# Reshaping a minibinder's interface with a Vibrio YafQ toxin

An arginine, long and positively charged, stood out from a run of hydrophobic residues along one strand of the binding site. It belonged to the target, a Vibrio YafQ family toxin from a type II toxin-antitoxin system.

Target sequence: MSIPDIVEVGKIISKLQRAETLDAKNVDHSLTGNWVGFRDCHIKPDLLLIYRIFDGQLQLARIGSHSDLF

Starting minibinder, 92 residues: SPSDEVEVLKTLFNIALAAADSIPEEDEEYEELRKKLEEIEEEDNEEKLLKLVSEVFELILKRLSSSPNYFLTIDKDGNASLAKFDESEEEQ

Folding the sequences together gives this model.
Amino acid sequence: MSIPDIVEVGKIISKLQRAETLDAKNVDHSLTGNWVGFRDCHIKPDLLLIYRIFDGQLQLARIGSHSDLF
Amino acid sequence: SPSDEVEVLKTLFNIALAAADSIPEEDEEYEELRKKLEEIEEEDNEEKLLKLVSEVFELILKRLSSSPNYFLTIDKDGNASLAKFDESEEEQ
Repeated sequence: MSIPDIVEVGKIISKLQRAETLDAKNVDHSLTGNWVGFRDCHIKPDLLLIYRIFDGQLQLARIGSHSDLF
Repeated sequence: SPSDEVEVLKTLFNIALAAADSIPEEDEEYEELRKKLEEIEEEDNEEKLLKLVSEVFELILKRLSSSPNYFLTIDKDGNASLAKFDESEEEQ
């Protein structure tokens, strides 16, 4: 991961902790199948963060390319 | 902005400290993580700090990918830990 990627991850985490809506560029959306109950957002076009808000906690499950995660 | 980047660095560093506390001391990757965290505490250069924090976070993320039962939990107060997915309720 590059430094800009890590900075974007940190910004996403900060917004999610504050229950703020992510920017449109992050393409935040719910998942189905094996990841039902989780969401996917884009750090960049082919670097994804799988997460959920559960029991008042932000839970980061996976980070990687689309082919790595699906 | 520079203040936003500083807040991001603080957030990522606190997460890394908490994640390191969650890792068993016998884990070989834990030693490398601990050394990098010590470097961050002593480093004043912002560009080097961003690089060090990036390397620490990459180590944490790599552990998530190789240990599918783990996820990084962050509460509303900013407290973080690595928790096991199958046993998360028992570790609170």

That arginine, Arg62, initially hydrogen-bonded to the backbone of binder Pro68. The binder's first strand paired with target Leu58 and Leu60, while its first and third helices lay against the target's N-terminal helix. Each round mutated the running best. All structures and outcomes here came from prediction, not from experiment.

## Round 1: p.Leu50Phe

The p.Leu50Phe mutation left the modelled interaction about the same and was not kept. In the binder's third helix, Leu50 touched target Ile3. The larger ring also reached target Val7, without evident benefit.

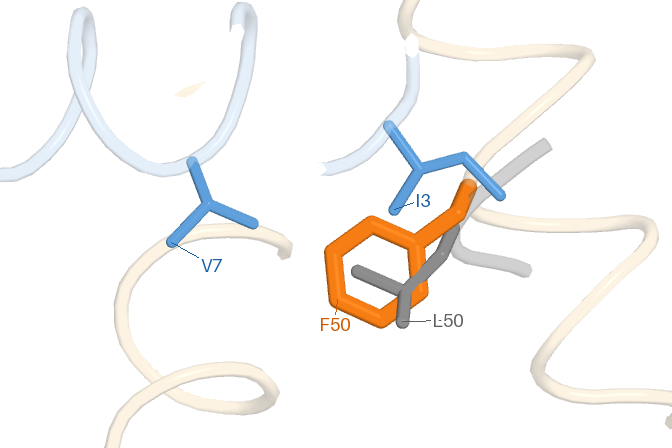
The p.Leu50Phe mutation, with the old side chain gray, the new one orange, and target Ile3 and Val7 blue. Here and below, any dashes link polar atoms that lie close in one sampled model; the text counts only contacts that most of the models share.

## Round 2: p.Val8Ile/p.Thr73Ser

The calculation favored p.Val8Ile/p.Thr73Ser, which became the running best. Binder Ile8 met the same target residues as valine: Val7, Gly10 and Lys11. On the binder's strand, Ser73 replaced packing against target Gln57 with a hydrogen bond. Either that bond or fuller coverage of the glycine may have helped.

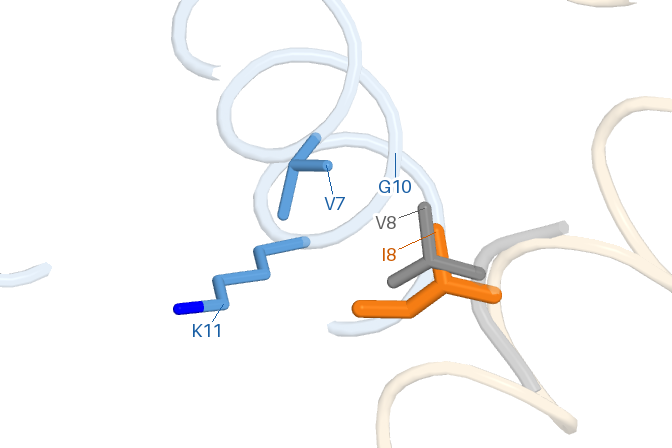
The p.Val8Ile mutation beside target Val7, Gly10 and Lys11.

## Round 3: p.Leu61Met/p.Phe85Ile/p.Glu89Asn

With p.Leu61Met/p.Phe85Ile/p.Glu89Asn, the modelled interaction grew stronger, and all three were carried forward. Binder Leu61 had touched only target Ile63, whereas flexible methionine also reached Leu60 and Arg62. Binder position 85 gave up its contact with target Phe38, and 89 stayed off the interface. Methionine's reach was a plausible cause, though never tested alone.

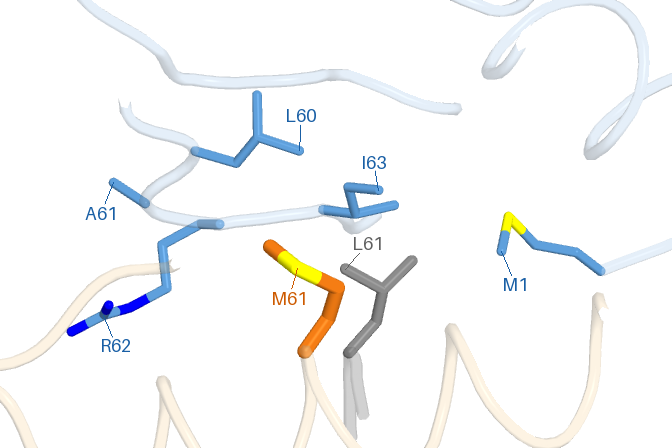
The p.Leu61Met mutation near target Leu60, Arg62 and Ile63.

## Round 4: p.Ser54Ala/p.Phe71Tyr

The calculation was indifferent to p.Ser54Ala/p.Phe71Tyr, so the running best stood. Lacking a hydroxyl, binder Ala54 lost a hydrogen bond to the target's Met1 backbone, while Tyr71 added contact with target Phe38. Loss and gain may have cancelled.

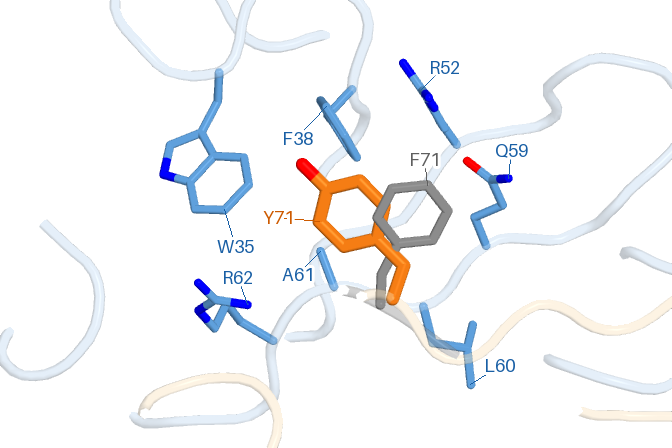
The p.Phe71Tyr mutation among target Phe38, Gln59 and Ala61.

## Round 5: p.Ser81Arg

On its own, p.Ser81Arg strengthened the modelled interaction and was retained. Neither residue at this position in the binder's second strand made a persistent target contact, so contacts did not explain the gain.

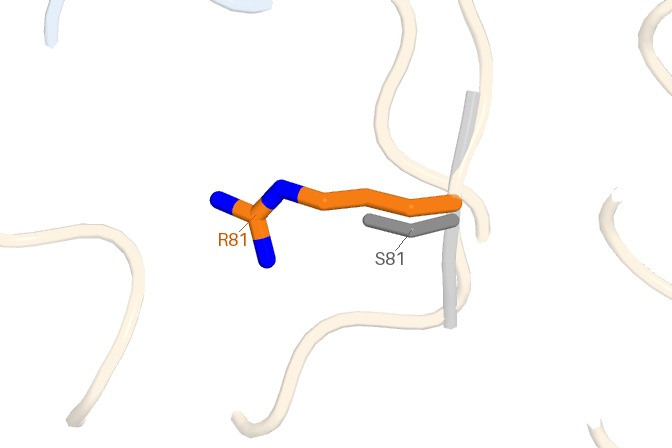
The p.Ser81Arg mutation, with no target residue close enough to draw.

## Round 6: p.Glu58Thr

The modelled interaction weakened with p.Glu58Thr, which was dropped. Binder Glu58 both rested against target Met1 and hydrogen-bonded to its backbone. The shorter threonine kept only the bond, suggesting that glutamate's length mattered too.

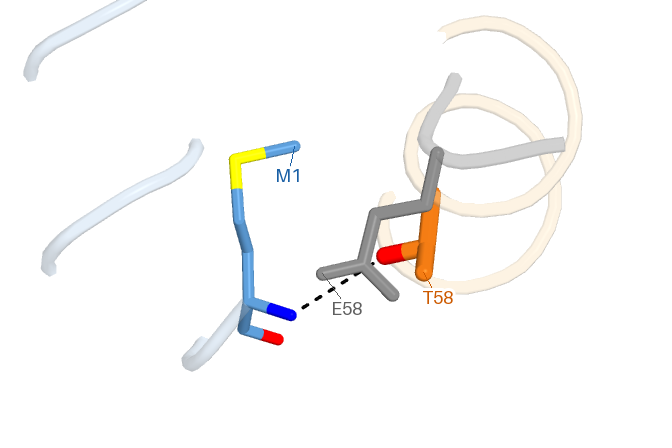
The p.Glu58Thr mutation next to target Met1.

## Round 7: p.Leu50Val/p.Glu58Ile/p.Ser88Gly

The calculation disfavored p.Leu50Val/p.Glu58Ile/p.Ser88Gly, and none was kept. Binder Val50 only grazed target Ile3 and no longer reached Val7. Nonpolar Ile58 touched target Met1 without a hydrogen bond, and Gly88 lost a faint contact with target Phe54. A looser hold on the target's N-terminus was a likely cost.

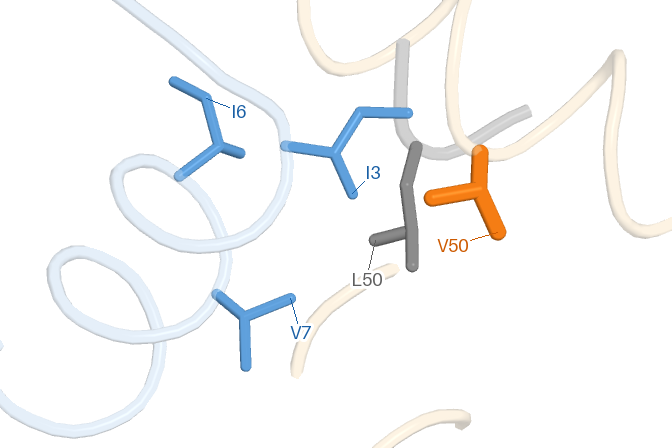
The p.Leu50Val mutation facing target Ile3, Ile6 and Val7.

## Round 8: p.Met61Ile/p.Leu64Gln/p.Asn89Ser

The p.Met61Ile/p.Leu64Gln/p.Asn89Ser variant had a much weaker modelled interaction and was ruled out. The binder's branched Ile61 retained target Ile63 but lost Leu60 and Arg62. Binder Gln64 brushed the target strand as leucine had, now with a polar amide, and Ser89 made no lasting contact. Poorer hydrophobic coverage of that strand may have been responsible.

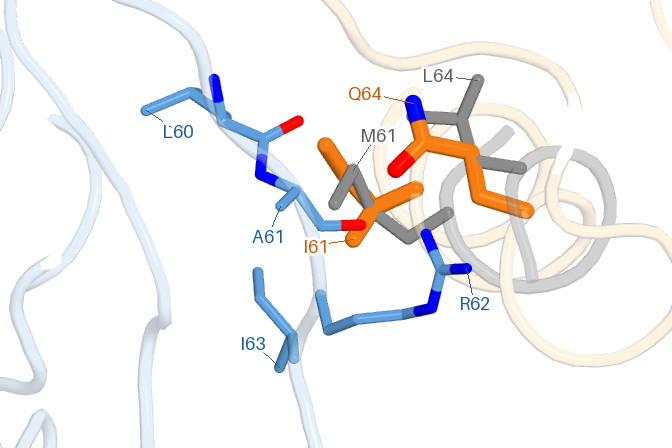
The p.Met61Ile/p.Leu64Gln mutations along target Leu60 to Ile63.

## Round 9: p.Glu58Val/p.Ser88Asp/p.Glu90Ala

The p.Glu58Val/p.Ser88Asp/p.Glu90Ala variant was disfavored by the calculation and set aside. Binder Val58 still touched target Met1, but neither it nor Ser54 bonded to that backbone, echoing round 7. Binder Asp88 and Ala90 had no stable target partners, although their altered charges could have contributed.

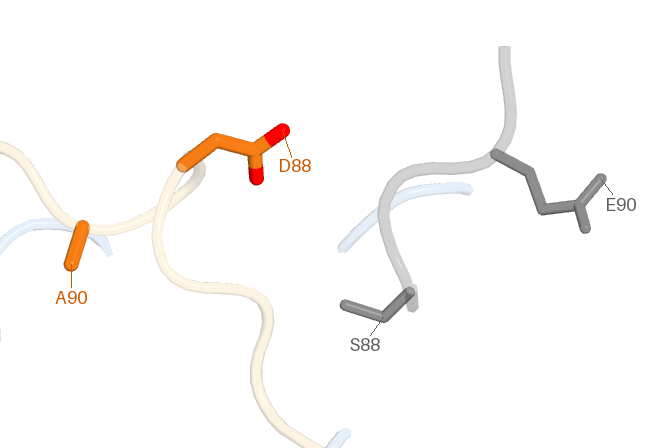
The p.Ser88Asp/p.Glu90Ala mutations, with the old binder laid onto the new pose and no target residue near enough to draw.

## Round 10: p.Leu64Phe/p.Ser65Asn/p.Glu90Leu

Together, p.Leu64Phe/p.Ser65Asn/p.Glu90Leu greatly weakened the modelled interaction and were discarded. Binder Asn65 gained packing against target Arg62 and a hydrogen bond to the Ile63 backbone, while Leu90 stayed clear. However, binder Phe64 skimmed only Arg62, and Met61 lost target Leu60. The bulky ring may have disturbed the helix's fit.

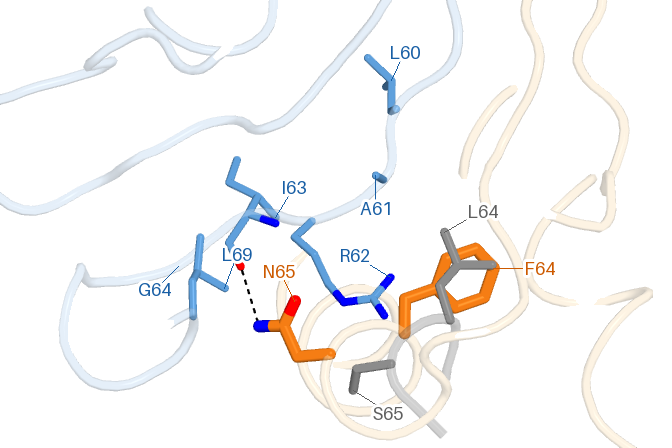
The p.Leu64Phe/p.Ser65Asn mutations near target Leu60, Arg62 and Ile63.

## Round 11: p.Ile8Thr/p.Leu50Val

The pair p.Ile8Thr/p.Leu50Val gave a weaker modelled interaction and was not adopted. Binder Thr8 kept target Gly10 but exchanged Val7 and Lys11 for Ile6, and binder Val50 also lost Val7. A new salt bridge from binder Asp4 to target Lys11 apparently could not offset the smaller side chains.

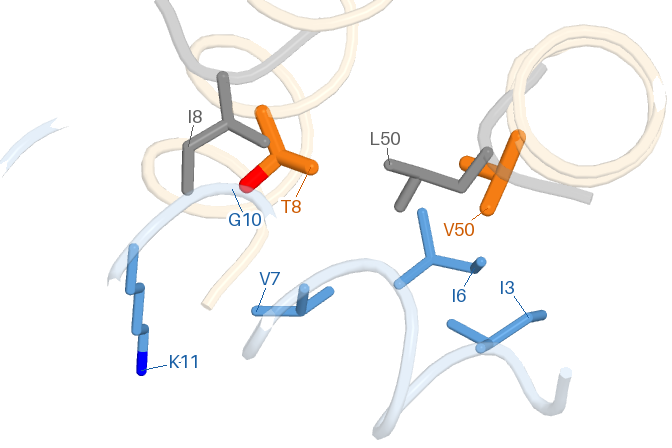
The p.Ile8Thr/p.Leu50Val mutations against target Ile3, Ile6, Val7, Gly10 and Lys11.

## Round 12: p.Leu64Val/p.Ser88Ala

The pair p.Leu64Val/p.Ser88Ala gave a stronger modelled interaction and became the running best. Where leucine had only brushed the target strand, binder Val64 settled against Ala61. Binder Phe71 gained target Arg52, while Ala88 lost a marginal contact with target Phe54. Compact valine may have fitted better, but its effect was not isolated.

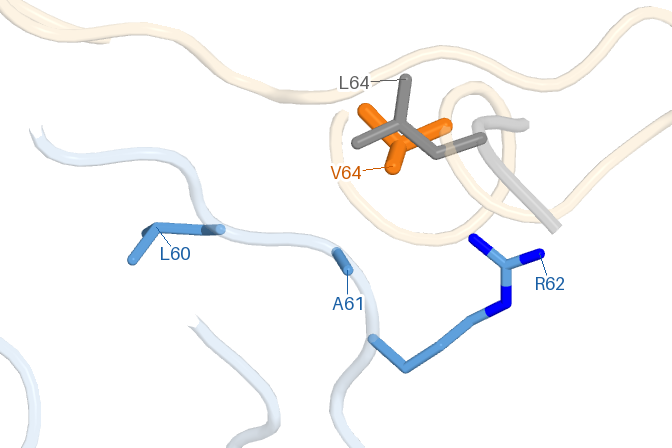
The p.Leu64Val mutation beside target Leu60, Ala61 and Arg62.

## Round 13: p.Leu72Val

The calculation strongly disfavored p.Leu72Val, so leucine stayed. Valine preserved both backbone pairing and packing with target Leu60. Yet binder Phe57, Val64 and Phe71 lost target Ile63, Ala61 and Arg52, respectively, suggesting that the longer leucine helped position the surrounding interface.

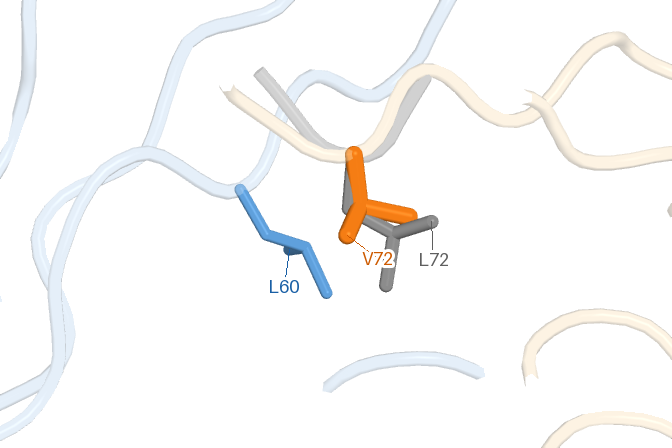
The p.Leu72Val mutation opposite target Leu60.

## Round 14: p.Phe71Ile/p.Leu72Val

With p.Phe71Ile/p.Leu72Val, the modelled interaction became far weaker, and the running best stood. Binder Ile71 gained target Leu60 but lost the ring's contacts with Phe38 and Arg52. Binder Val72 kept only its backbone bond. Because that valine was already costly alone, the ring's contribution remained uncertain.

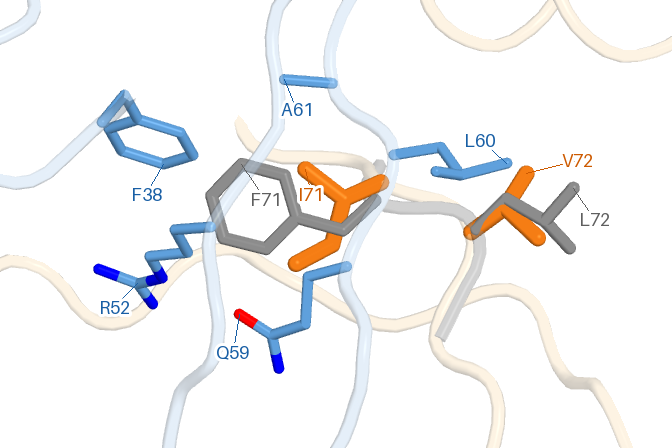
The p.Phe71Ile/p.Leu72Val mutations near target Phe38, Arg52 and Leu60.

## Round 15: p.Ile8Phe/p.Lys51Tyr

The p.Ile8Phe/p.Lys51Tyr variant was heavily disfavored by the calculation and dropped. Binder Phe8 traded target Val7 for Ser14, while Tyr51, like lysine, scarcely reached target Ile3. A ring at position 8 was perhaps too large for the close approach at target Gly10.

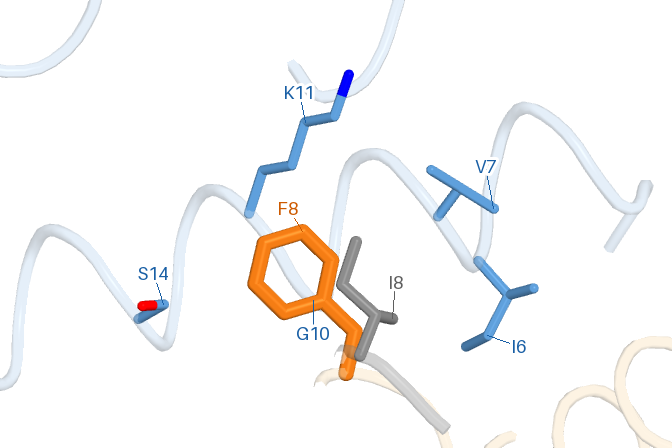
The p.Ile8Phe mutation over target Val7, Gly10, Lys11 and Ser14.

## Round 16: p.Ser65Asp/p.Ser73Lys

Introducing p.Ser65Asp/p.Ser73Lys sharply weakened the modelled interaction, and neither was kept. Binder Asp65 formed a salt bridge with target Arg62, but Lys73 lay against target Gln57 and Gln59 without serine's hydrogen bond. Binder Val64 also lost target Ala61. Such losses may have outweighed the charge pairing.

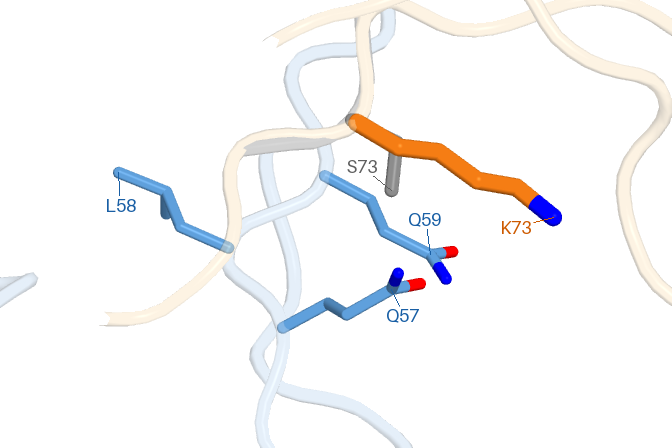
The p.Ser73Lys mutation beside target Gln57, Leu58 and Gln59.

## Round 17: p.Ser65Ile/p.Phe71Gln/p.Asp75Leu

The modelled interaction was much weaker for p.Ser65Ile/p.Phe71Gln/p.Asp75Leu, which was rejected. Binder Ile65 shifted from target Arg62 to Ile63, and polar Gln71 retained only target Gln59. Binder position 75 exchanged its backbone hydrogen bond to target Gln17 for contact with Gln57. Losing the broad aromatic surface was one of several possible causes.

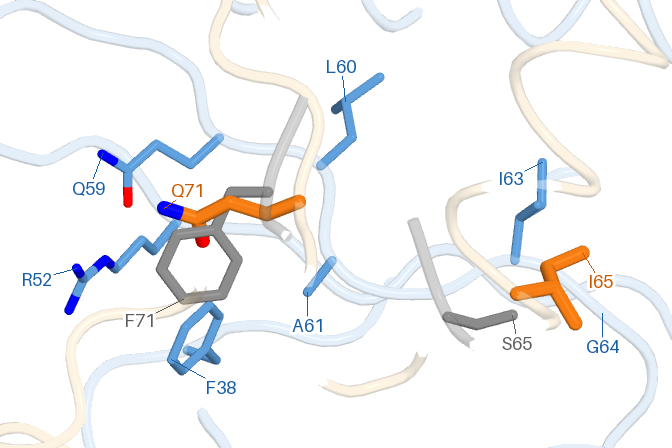
The p.Ser65Ile/p.Phe71Gln mutations among target Phe38, Arg52, Gln59 and Ile63.

## Round 18: p.Ser65Glu/p.Asn69Gln

The calculation disfavored p.Ser65Glu/p.Asn69Gln, leaving the running best unchanged. Binder Glu65 touched target Arg62, as serine had, without forming a salt bridge. In the binder's loop, Gln69 lost a glancing contact with that arginine, and nearby Phe71 lost target Arg52. The added negative charge seemed to offer no compensation.

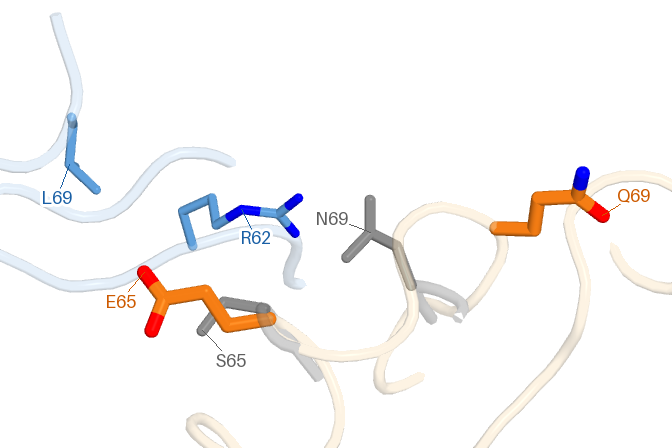
The p.Ser65Glu/p.Asn69Gln mutations near target Arg62 and Leu69.

## The resulting design

The overall best came from round 12, and its modelled interaction was far stronger than the starting design's. It carried p.Val8Ile/p.Leu61Met/p.Leu64Val/p.Thr73Ser/p.Ser81Arg/p.Phe85Ile/p.Ser88Ala/p.Glu89Asn.

Final sequence: SPSDEVEILKTLFNIALAAADSIPEEDEEYEELRKKLEEIEEEDNEEKLLKLVSEVFELIMKRVSSSPNYFLSIDKDGNARLAKIDEANEEQ

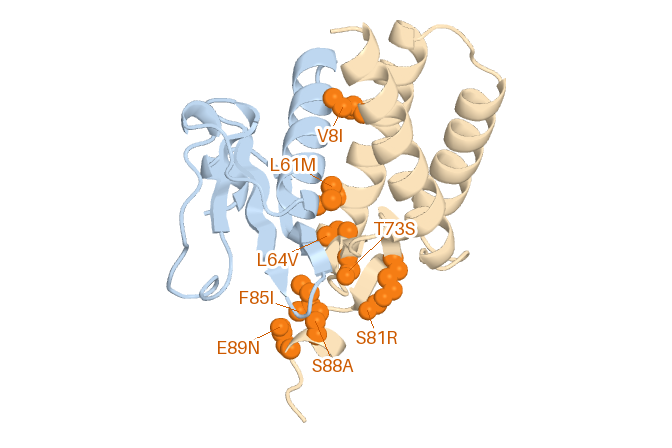
The final complex, with the target pale blue, the binder pale orange, and side chains differing from the start as orange spheres.

## What this target wanted from a binder

Against the target's helix, the predictions favored a hydrophobic binder face of Ile8, Leu12, Ile15, Leu50 and Phe57, although 12, 15 and 57 were never varied. Position 8 appeared to suit a medium aliphatic side chain, and 50 one at least as large as leucine. At target Met1, they favored Glu58, which supplied both packing and a hydrogen bond.

Along the target's strand, the favored design paired backbones through binder Leu72 and Ile74, flanked by flexible Met61, compact Val64, aromatic Phe71 and small, polar Ser65 and Ser73. Binder Arg81 was favored without an evident contact.

The clearest thing to avoid in the predictions was shortening binder Leu72 to valine, followed by replacing Glu58 with a branched residue. Rings at 8 or 64, nonaromatic residues at 71, and larger residues at 65 or 73 were disfavored only in combinations, so those warnings were less certain. Neither variant that placed an acid beside target Arg62 was favored.